Researcher: The target is a B12 binding domain-containing protein from Desulfofustis glycolicus: MTENVHKCSMISEDVYDRYLEALLRGDSCTCLKIIDGLLDEQVRPIVMYVDLLQRSLYRIGELWEHNRVSVATEHLATTITERTLAAIYPTLSWPENGASR

The starting design is an 81-residue minibinder: SASAFYLLASGGLDAIRFKFEKGLSPEETKELAERQLEYNKKARKIIKKRIKEDPDNEEYQKLLDLFNKQIKIYEEIIAKN

Here is the predicted structure of the unmutated complex.
Amino acid sequence: MTENVHKCSMISEDVYDRYLEALLRGDSCTCLKIIDGLLDEQVRPIVMYVDLLQRSLYRIGELWEHNRVSVATEHLATTITERTLAAIYPTLSWPENGASR
Amino acid sequence: SASAFYLLASGGLDAIRFKFEKGLSPEETKELAERQLEYNKKARKIIKKRIKEDPDNEEYQKLLDLFNKQIKIYEEIIAKN
């Protein structure tokens, strides 16, 4: 029996689980490292957006709706997702720079 | 706070239609639209529950309208491809 290679997401469940766990603890550094690794593997930006960023943020929305995460956790996760989105698609939601030092 | 749902809703259609659509085959477009439809239906279900708990919240009603509109668009994309 030939190995069944599905035309599936380039995002393994292990990568998703690690990203979600980092997102839940507010660890933007780990989230960005995971994104950088996927970019180095030339995973398409749309795949990362749908199967990693959107998927994880919907999961956090579910957890927030069921009171399994705080409002602060949900807000931080949204902020981190904006940063990782800018890393994979820099023109989609890039905020104007404020003066910041 | 509904900010995560606004980010998810606003980005999906732009990604398919404006940022990535030129590089997508009809099969890829359908697959992505199916994934977007799934996410939007889940988000709509959550927002409907929140509206029942807090019917005076304008933000939840705006989100419901947005997700209803986007679900229709994705269904049309899927039917077309």

Which site are we considering?

Modeller: A mostly helical surface running from the target's Ile46 to Glu82, with neighbouring loops. Every structure and binding effect here is computed, not measured. The starting design, our first baseline, has no reliable placement on the target, so its residues have no assignable contacts.

Researcher: If L8N goes into the binder's first helix, is the predicted complex more or less stable?

Modeller: About equally stable. Trading leucine for a polar amide leaves the placement uncertain, and the baseline stays.

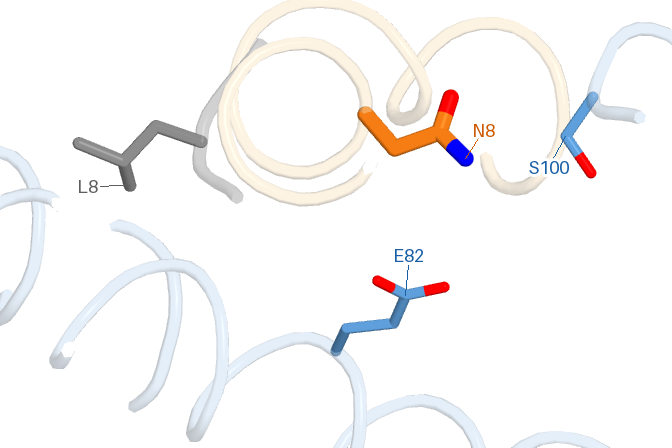
L8N near target Glu82 and Ser100, with the old binder overlaid on the new pose; old side chains are gray, new ones orange and target residues blue. Each close-up shows one of several predicted models, with close polar atoms joined by dashes; the text goes by what most predictions agree on, which may be fewer bonds.

Researcher: Would a candidate with K19T in the first helix, plus Q36E and A43G in the second, outcompete the baseline?

Modeller: Plausibly not; they look evenly matched in the prediction. Shifting the charge and removing a methyl group yields no definite pose, so none is kept.

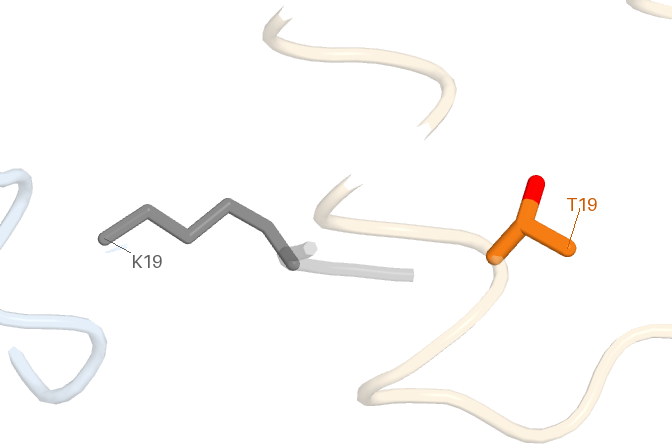
K19T, with the old binder overlaid on the new pose and no target residue close enough to draw.

Researcher: Are L8F in the first helix and Y39K and K49I in the second tolerated together without loss of affinity?

Modeller: No, affinity is predicted to fall, and we drop them. With neither design reliably placed, contacts cannot explain the loss or single out one change.

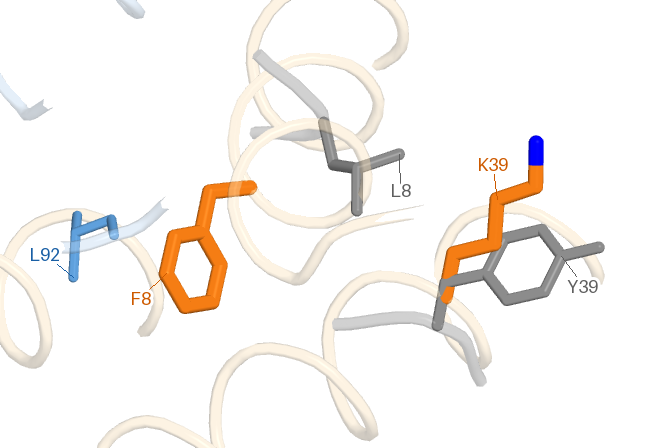
Y39K and L8F with target Leu92, the old binder overlaid on the new pose.

Researcher: Is F20H, in the first helix, expected to be affinity-enhancing or affinity-reducing?

Modeller: Expected to be neither. Histidine offers a smaller, more polar ring, but the binder still finds no settled position. Phe20 stays.

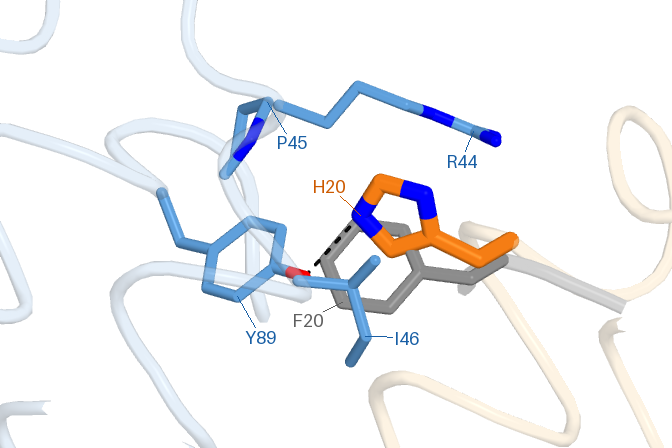
F20H with target Arg44, Pro45, Ile46 and Tyr89.

Researcher: Is S3A, near the start of that helix, expected to increase affinity?

Modeller: No change is expected. Removing the hydroxyl leaves the pose unresolved, so we keep serine.

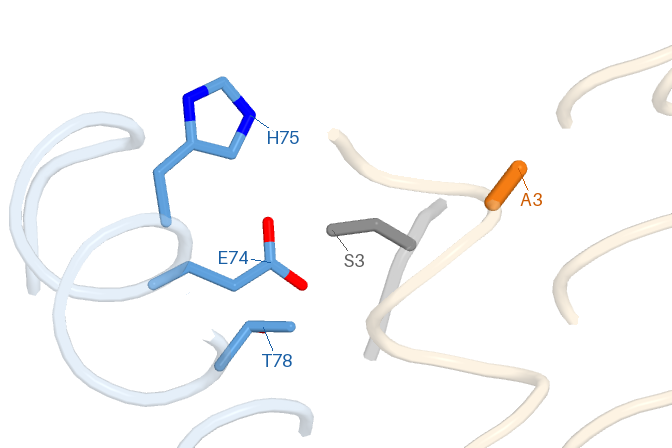
S3A with target Glu74, His75 and Thr78.

Researcher: What do A4F, L8I and K19F, all in the first helix, do to binding?

Modeller: Nothing notable; predicted binding holds steady. Two extra aromatic rings do not anchor this candidate, and it is set aside.

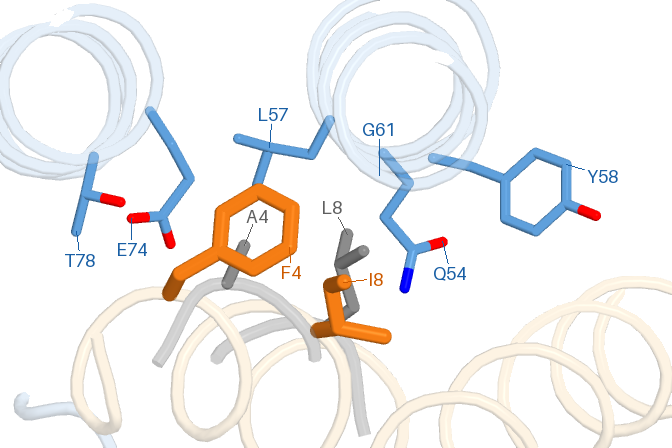
A4F and L8I with target residues including Gln54, Leu57, Tyr58 and Glu74.

Researcher: With L7I and L8I in the first helix and R50K in the second, is the complex more or less stable?

Modeller: About equally stable, by prediction. All three swaps preserve general chemical character, the placement remains uncertain, and the baseline stands.

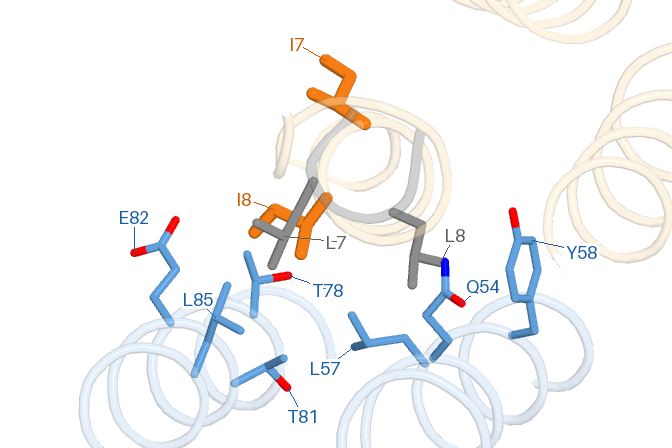
L8I and L7I with target residues including Leu57, Tyr58, Thr78 and Thr81.

Researcher: Would L7F, in the first helix, outcompete the baseline?

Modeller: Plausibly not; the model has them level. The larger hydrophobic side chain brings no dependable pose, so Leu7 remains.

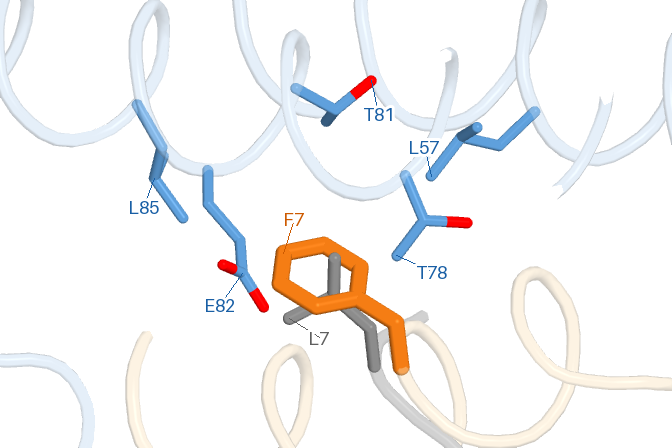
L7F with target Leu57, Thr78, Thr81, Glu82 and Leu85.

Researcher: Is R50K on its own tolerated without loss of affinity?

Modeller: Arg50 sits in the second helix with no assignable partner. The swap is tolerated, and predicted affinity even improves greatly. The binder now takes a definite pose, with Lys50 lying against the target's Trp64 and Glu65. Lysine's slimmer tip may fit there more easily than arginine's broad one, though that hardly explains so large an effect. The same change brought no gain alongside L7I and L8I, which suggests that one or both masked it. R50K enters the baseline.

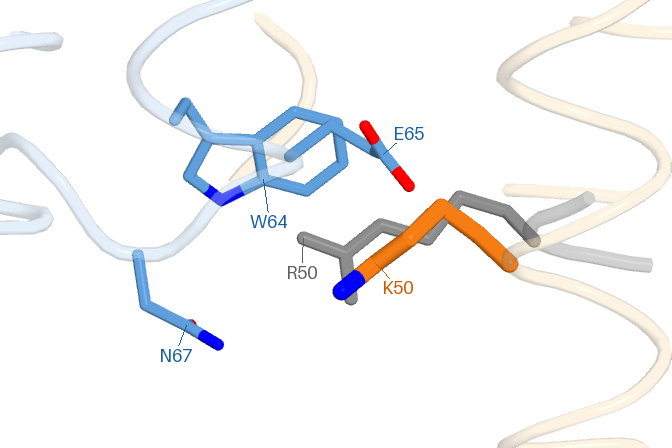
R50K with target Trp64, Glu65 and Asn67.

Researcher: Are S1K, K42L and I47V together expected to be enhancing or reducing?

Modeller: The binder's terminal Ser1 hydrogen-bonds to target Glu74 and His75, rests against His75, and makes a backbone bond to Trp64. In the second helix, Lys42 lies against target Tyr58 and Ile47 grazes Trp64. The set is expected to be strongly reducing. The definite pose disappears, and we discard the candidate. Losing serine's short-range bonds is a plausible cause, but all three positions touch the target and none is isolated.

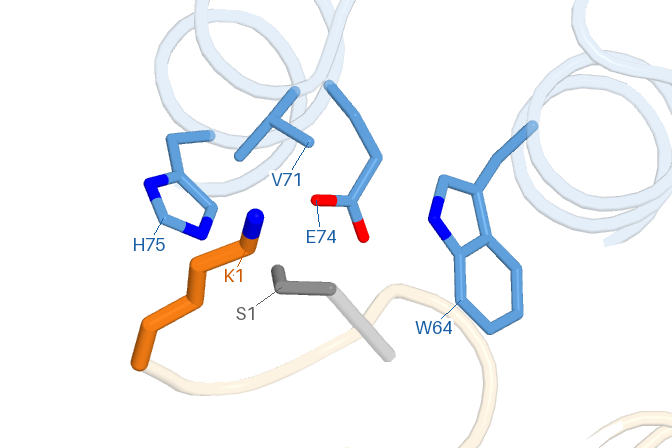
S1K with target Trp64, Val71, Glu74 and His75, the candidate overlaid on the earlier design's pose.

Researcher: Is E31W expected to increase affinity?

Modeller: Glu31, in the second helix, has no lasting contact with the target. An increase is expected. Trp31 settles onto target Ile46 and Val50, probably covering hydrophobic surface that a charged glutamate could not use. The binder gives up Ser3's hydrogen bond to target Thr78 and Ala4's packing against Glu74, but the gain appears to outweigh those. E31W is carried forward.

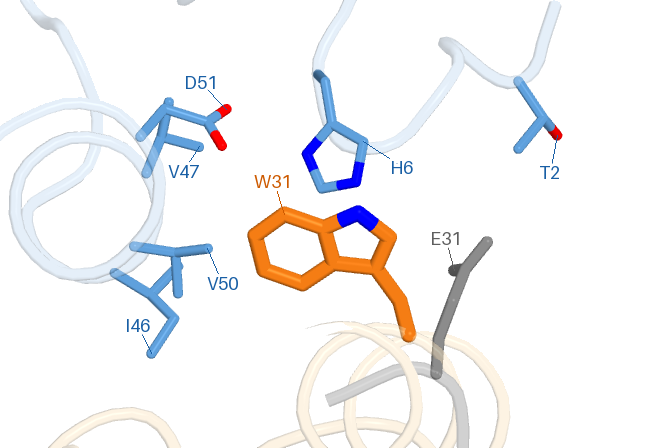
E31W with target residues including His6, Ile46, Val47 and Val50.

Researcher: What does K19I do to binding?

Modeller: Lys19, in the first helix, makes no consistent target contact. Predicted binding holds steady. Ile19 finds no partner either, which probably explains why its hydrophobicity earns nothing. Elsewhere, binder Ser3 regains its bond to target Thr78, while binder Ala15 slips off Tyr49. We keep lysine.

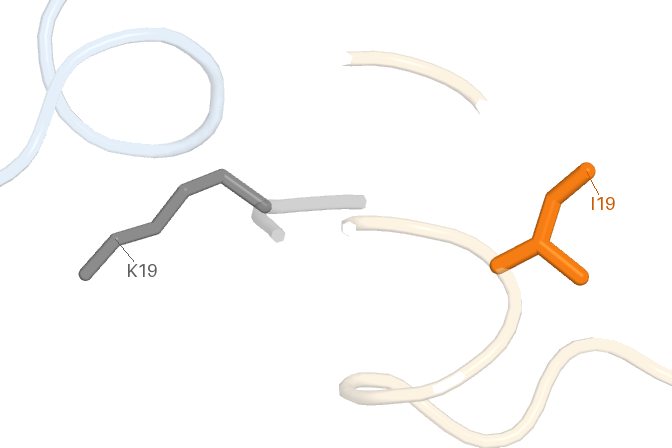
K19I, with the old binder overlaid on the new pose and no target residue near enough to show.

Researcher: If L8I alone goes into this baseline, is the complex more or less stable?

Modeller: Leu8 now nestles against target Gln54, Leu57 and Tyr58, and its backbone hydrogen-bonds to Gln54. The modelled complex is much less stable. Ile8 keeps Leu57 and Tyr58 but loses both interactions with Gln54. The binder also loses Ser1's backbone bond to Glu74, Phe5's contact with Tyr58, and Tyr39's bond to the backbone of Arg55. New contacts from Lys19 to target Tyr89 and Lys50 to Glu65 do not compensate.

Isoleucine branches closer to the backbone, which may disturb how the helix seats. Earlier changes at position 8 had no settled interface to disrupt, and this result hints at why R50K showed no benefit beside L8I. Leu8 stays.

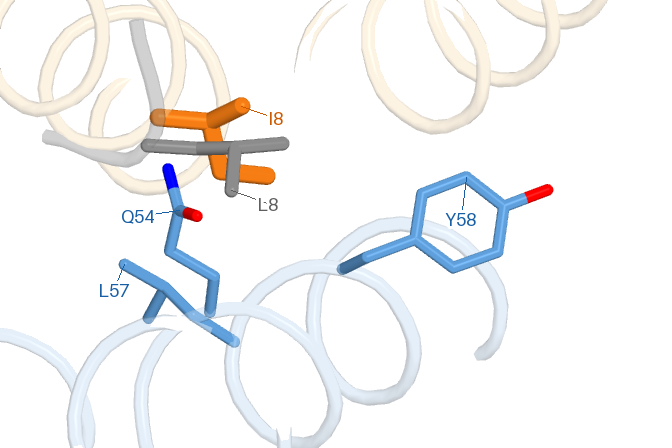
L8I with target Gln54, Leu57 and Tyr58.

Researcher: Would a candidate with A15I, F20E and K45R outcompete the baseline?

Modeller: In the first helix, Ala15 touches target Tyr49, and Phe20 lies against Ile46 and Tyr89. Lys45, in the second, has no regular partner. The prediction is that it plausibly would. Ile15 reaches both Tyr49 and Tyr89, while Glu20 and Arg45 make no lasting contact. Binder Lys22 now packs against target Tyr89 and Leu92 and hydrogen-bonds to Thr91. Isoleucine may fill space between the tyrosines, and removing phenylalanine may let Lys22 approach, but the credit cannot be divided. All three join the baseline.

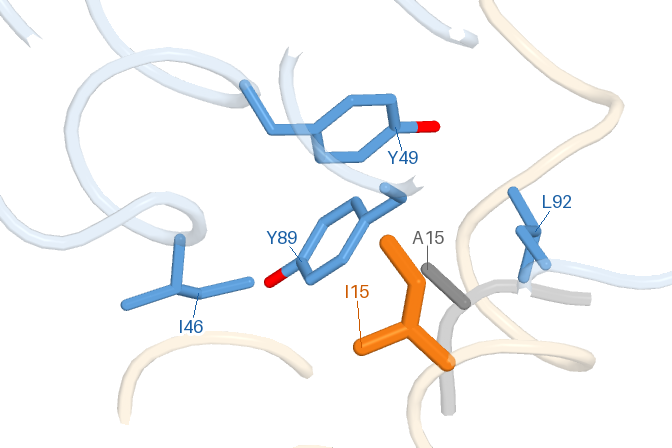
A15I with target Ile46, Tyr49, Tyr89 and Leu92.

Researcher: Is G12I tolerated without loss of affinity?

Modeller: Gly12, in the first helix, hydrogen-bonds through its backbone to target Tyr49. The change is not tolerated: predicted affinity drops sharply. Ile12 contacts Tyr49, Leu85 and Trp94, but that hydrogen bond goes. So do the backbone bonds from binder Ser1 to Glu74 and Leu8 to Gln54, and Phe5's packing on Tyr58. Glycine probably permits a close approach that a bulky side chain obstructs, so we retain it.

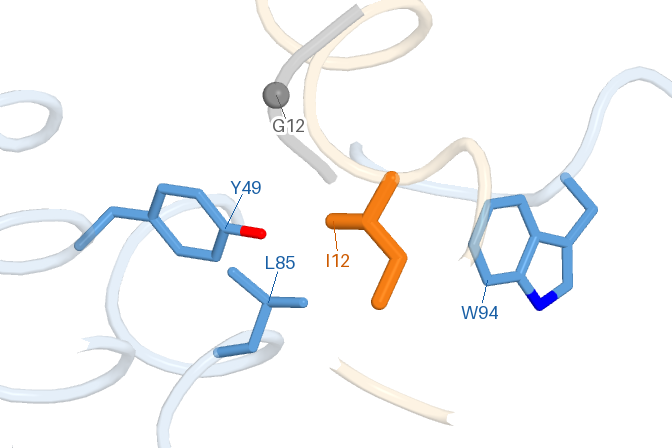
G12I with target Tyr49, Leu85 and Trp94, the old binder overlaid on the new pose.

Researcher: Is E28Y expected to be enhancing or reducing?

Modeller: Glu28, early in the second helix, forms a salt bridge with target Arg44. The change is expected to be reducing. Neutral Tyr28 finds no stable partner, and binder Lys22 loses its hold on Tyr89, Thr91 and Leu92. The charge pair probably helps secure this end of the interface. Glu28 stays.

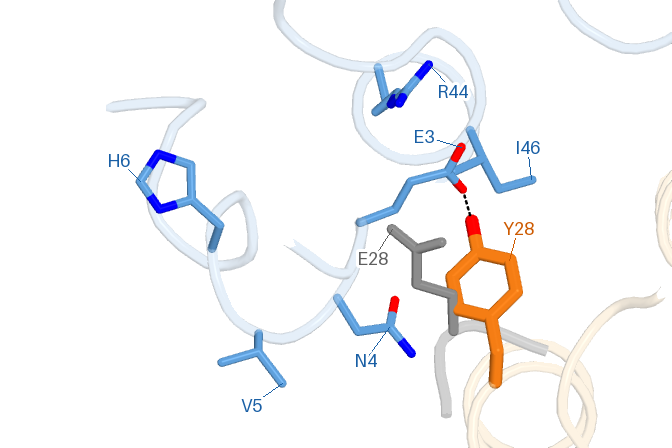
E28Y with target residues including Val5, His6, Arg44 and Ile46.

Researcher: Is G12I combined with Q36N and Y74F expected to increase affinity?

Modeller: Gly12 has its backbone bond to target Tyr49, and Gln36, in the second helix, hydrogen-bonds to target Gln54. The binder's Tyr74, in the third helix, has no steady contact. A decrease is expected. The pose shifts, with Ile12 against Tyr49 and Trp94 but lacking the hydrogen bond. The shorter Asn36 only brushes Gln54, and Phe74 remains uninvolved. Binder Ala43 gains contact with Tyr58, but Leu8 loses its bond to Gln54, and Ile15 and Lys22 leave Tyr89. Crowding at position 12 fits both G12I candidates, although the other changes may contribute here. The baseline stands.

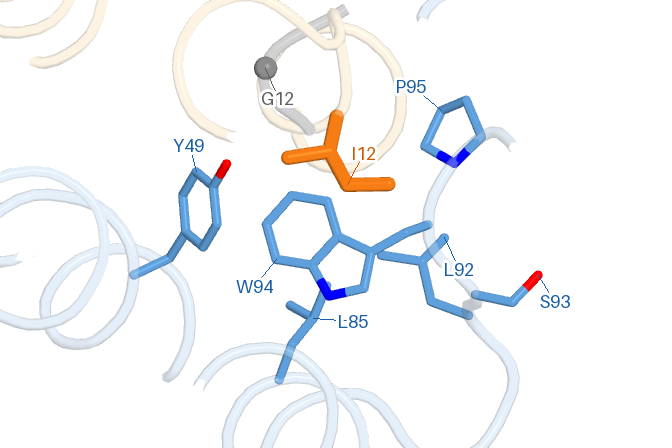
G12I with target residues including Tyr49, Leu85, Leu92 and Trp94.

Researcher: Which design is best overall?

Modeller: The one carrying R50K, E31W, A15I, F20E and K45R. It is predicted to bind far better than the start, with a confidently modelled interface: SASAFYLLASGGLDIIRFKEEKGLSPEETKWLAERQLEYNKKARRIIKKKIKEDPDNEEYQKLLDLFNKQIKIYEEIIAKN

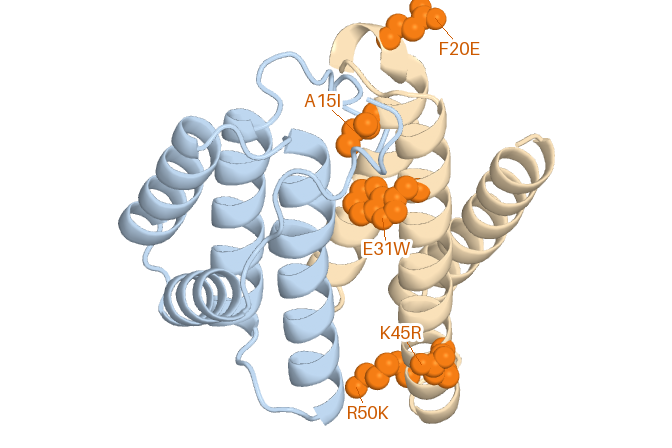
The whole final complex, with the target pale blue, the binder pale orange and side chains that differ from the start as orange spheres.

Researcher: What does this target want from a binder?

Modeller: The predictions favor two helices laid closely against it. On the first, they favor leucine at 8 against target Gln54, Leu57 and Tyr58, and glycine at 12 beside Tyr49. Ile15 and Lys22 reach Tyr89, though their benefit appears only within a combined change. Phe5 and Leu7 add packing, while Ser1 and Ser3 hydrogen-bond to target Glu74.

On the second helix, they favor an acid at 28 facing target Arg44, tryptophan at 31 over Ile46 and Val50, and lysine rather than arginine at 50 beside Trp64. Gln36 and Tyr39 supply hydrogen bonds around target Gln54 and Arg55.

They argue against isoleucine at 8, bulk at 12, giving up the salt bridge at 28, and changing Ser1, Lys42 and Ile47 together. Added hydrophobic surface appears to help only where it reaches the target without displacing the contacts already there.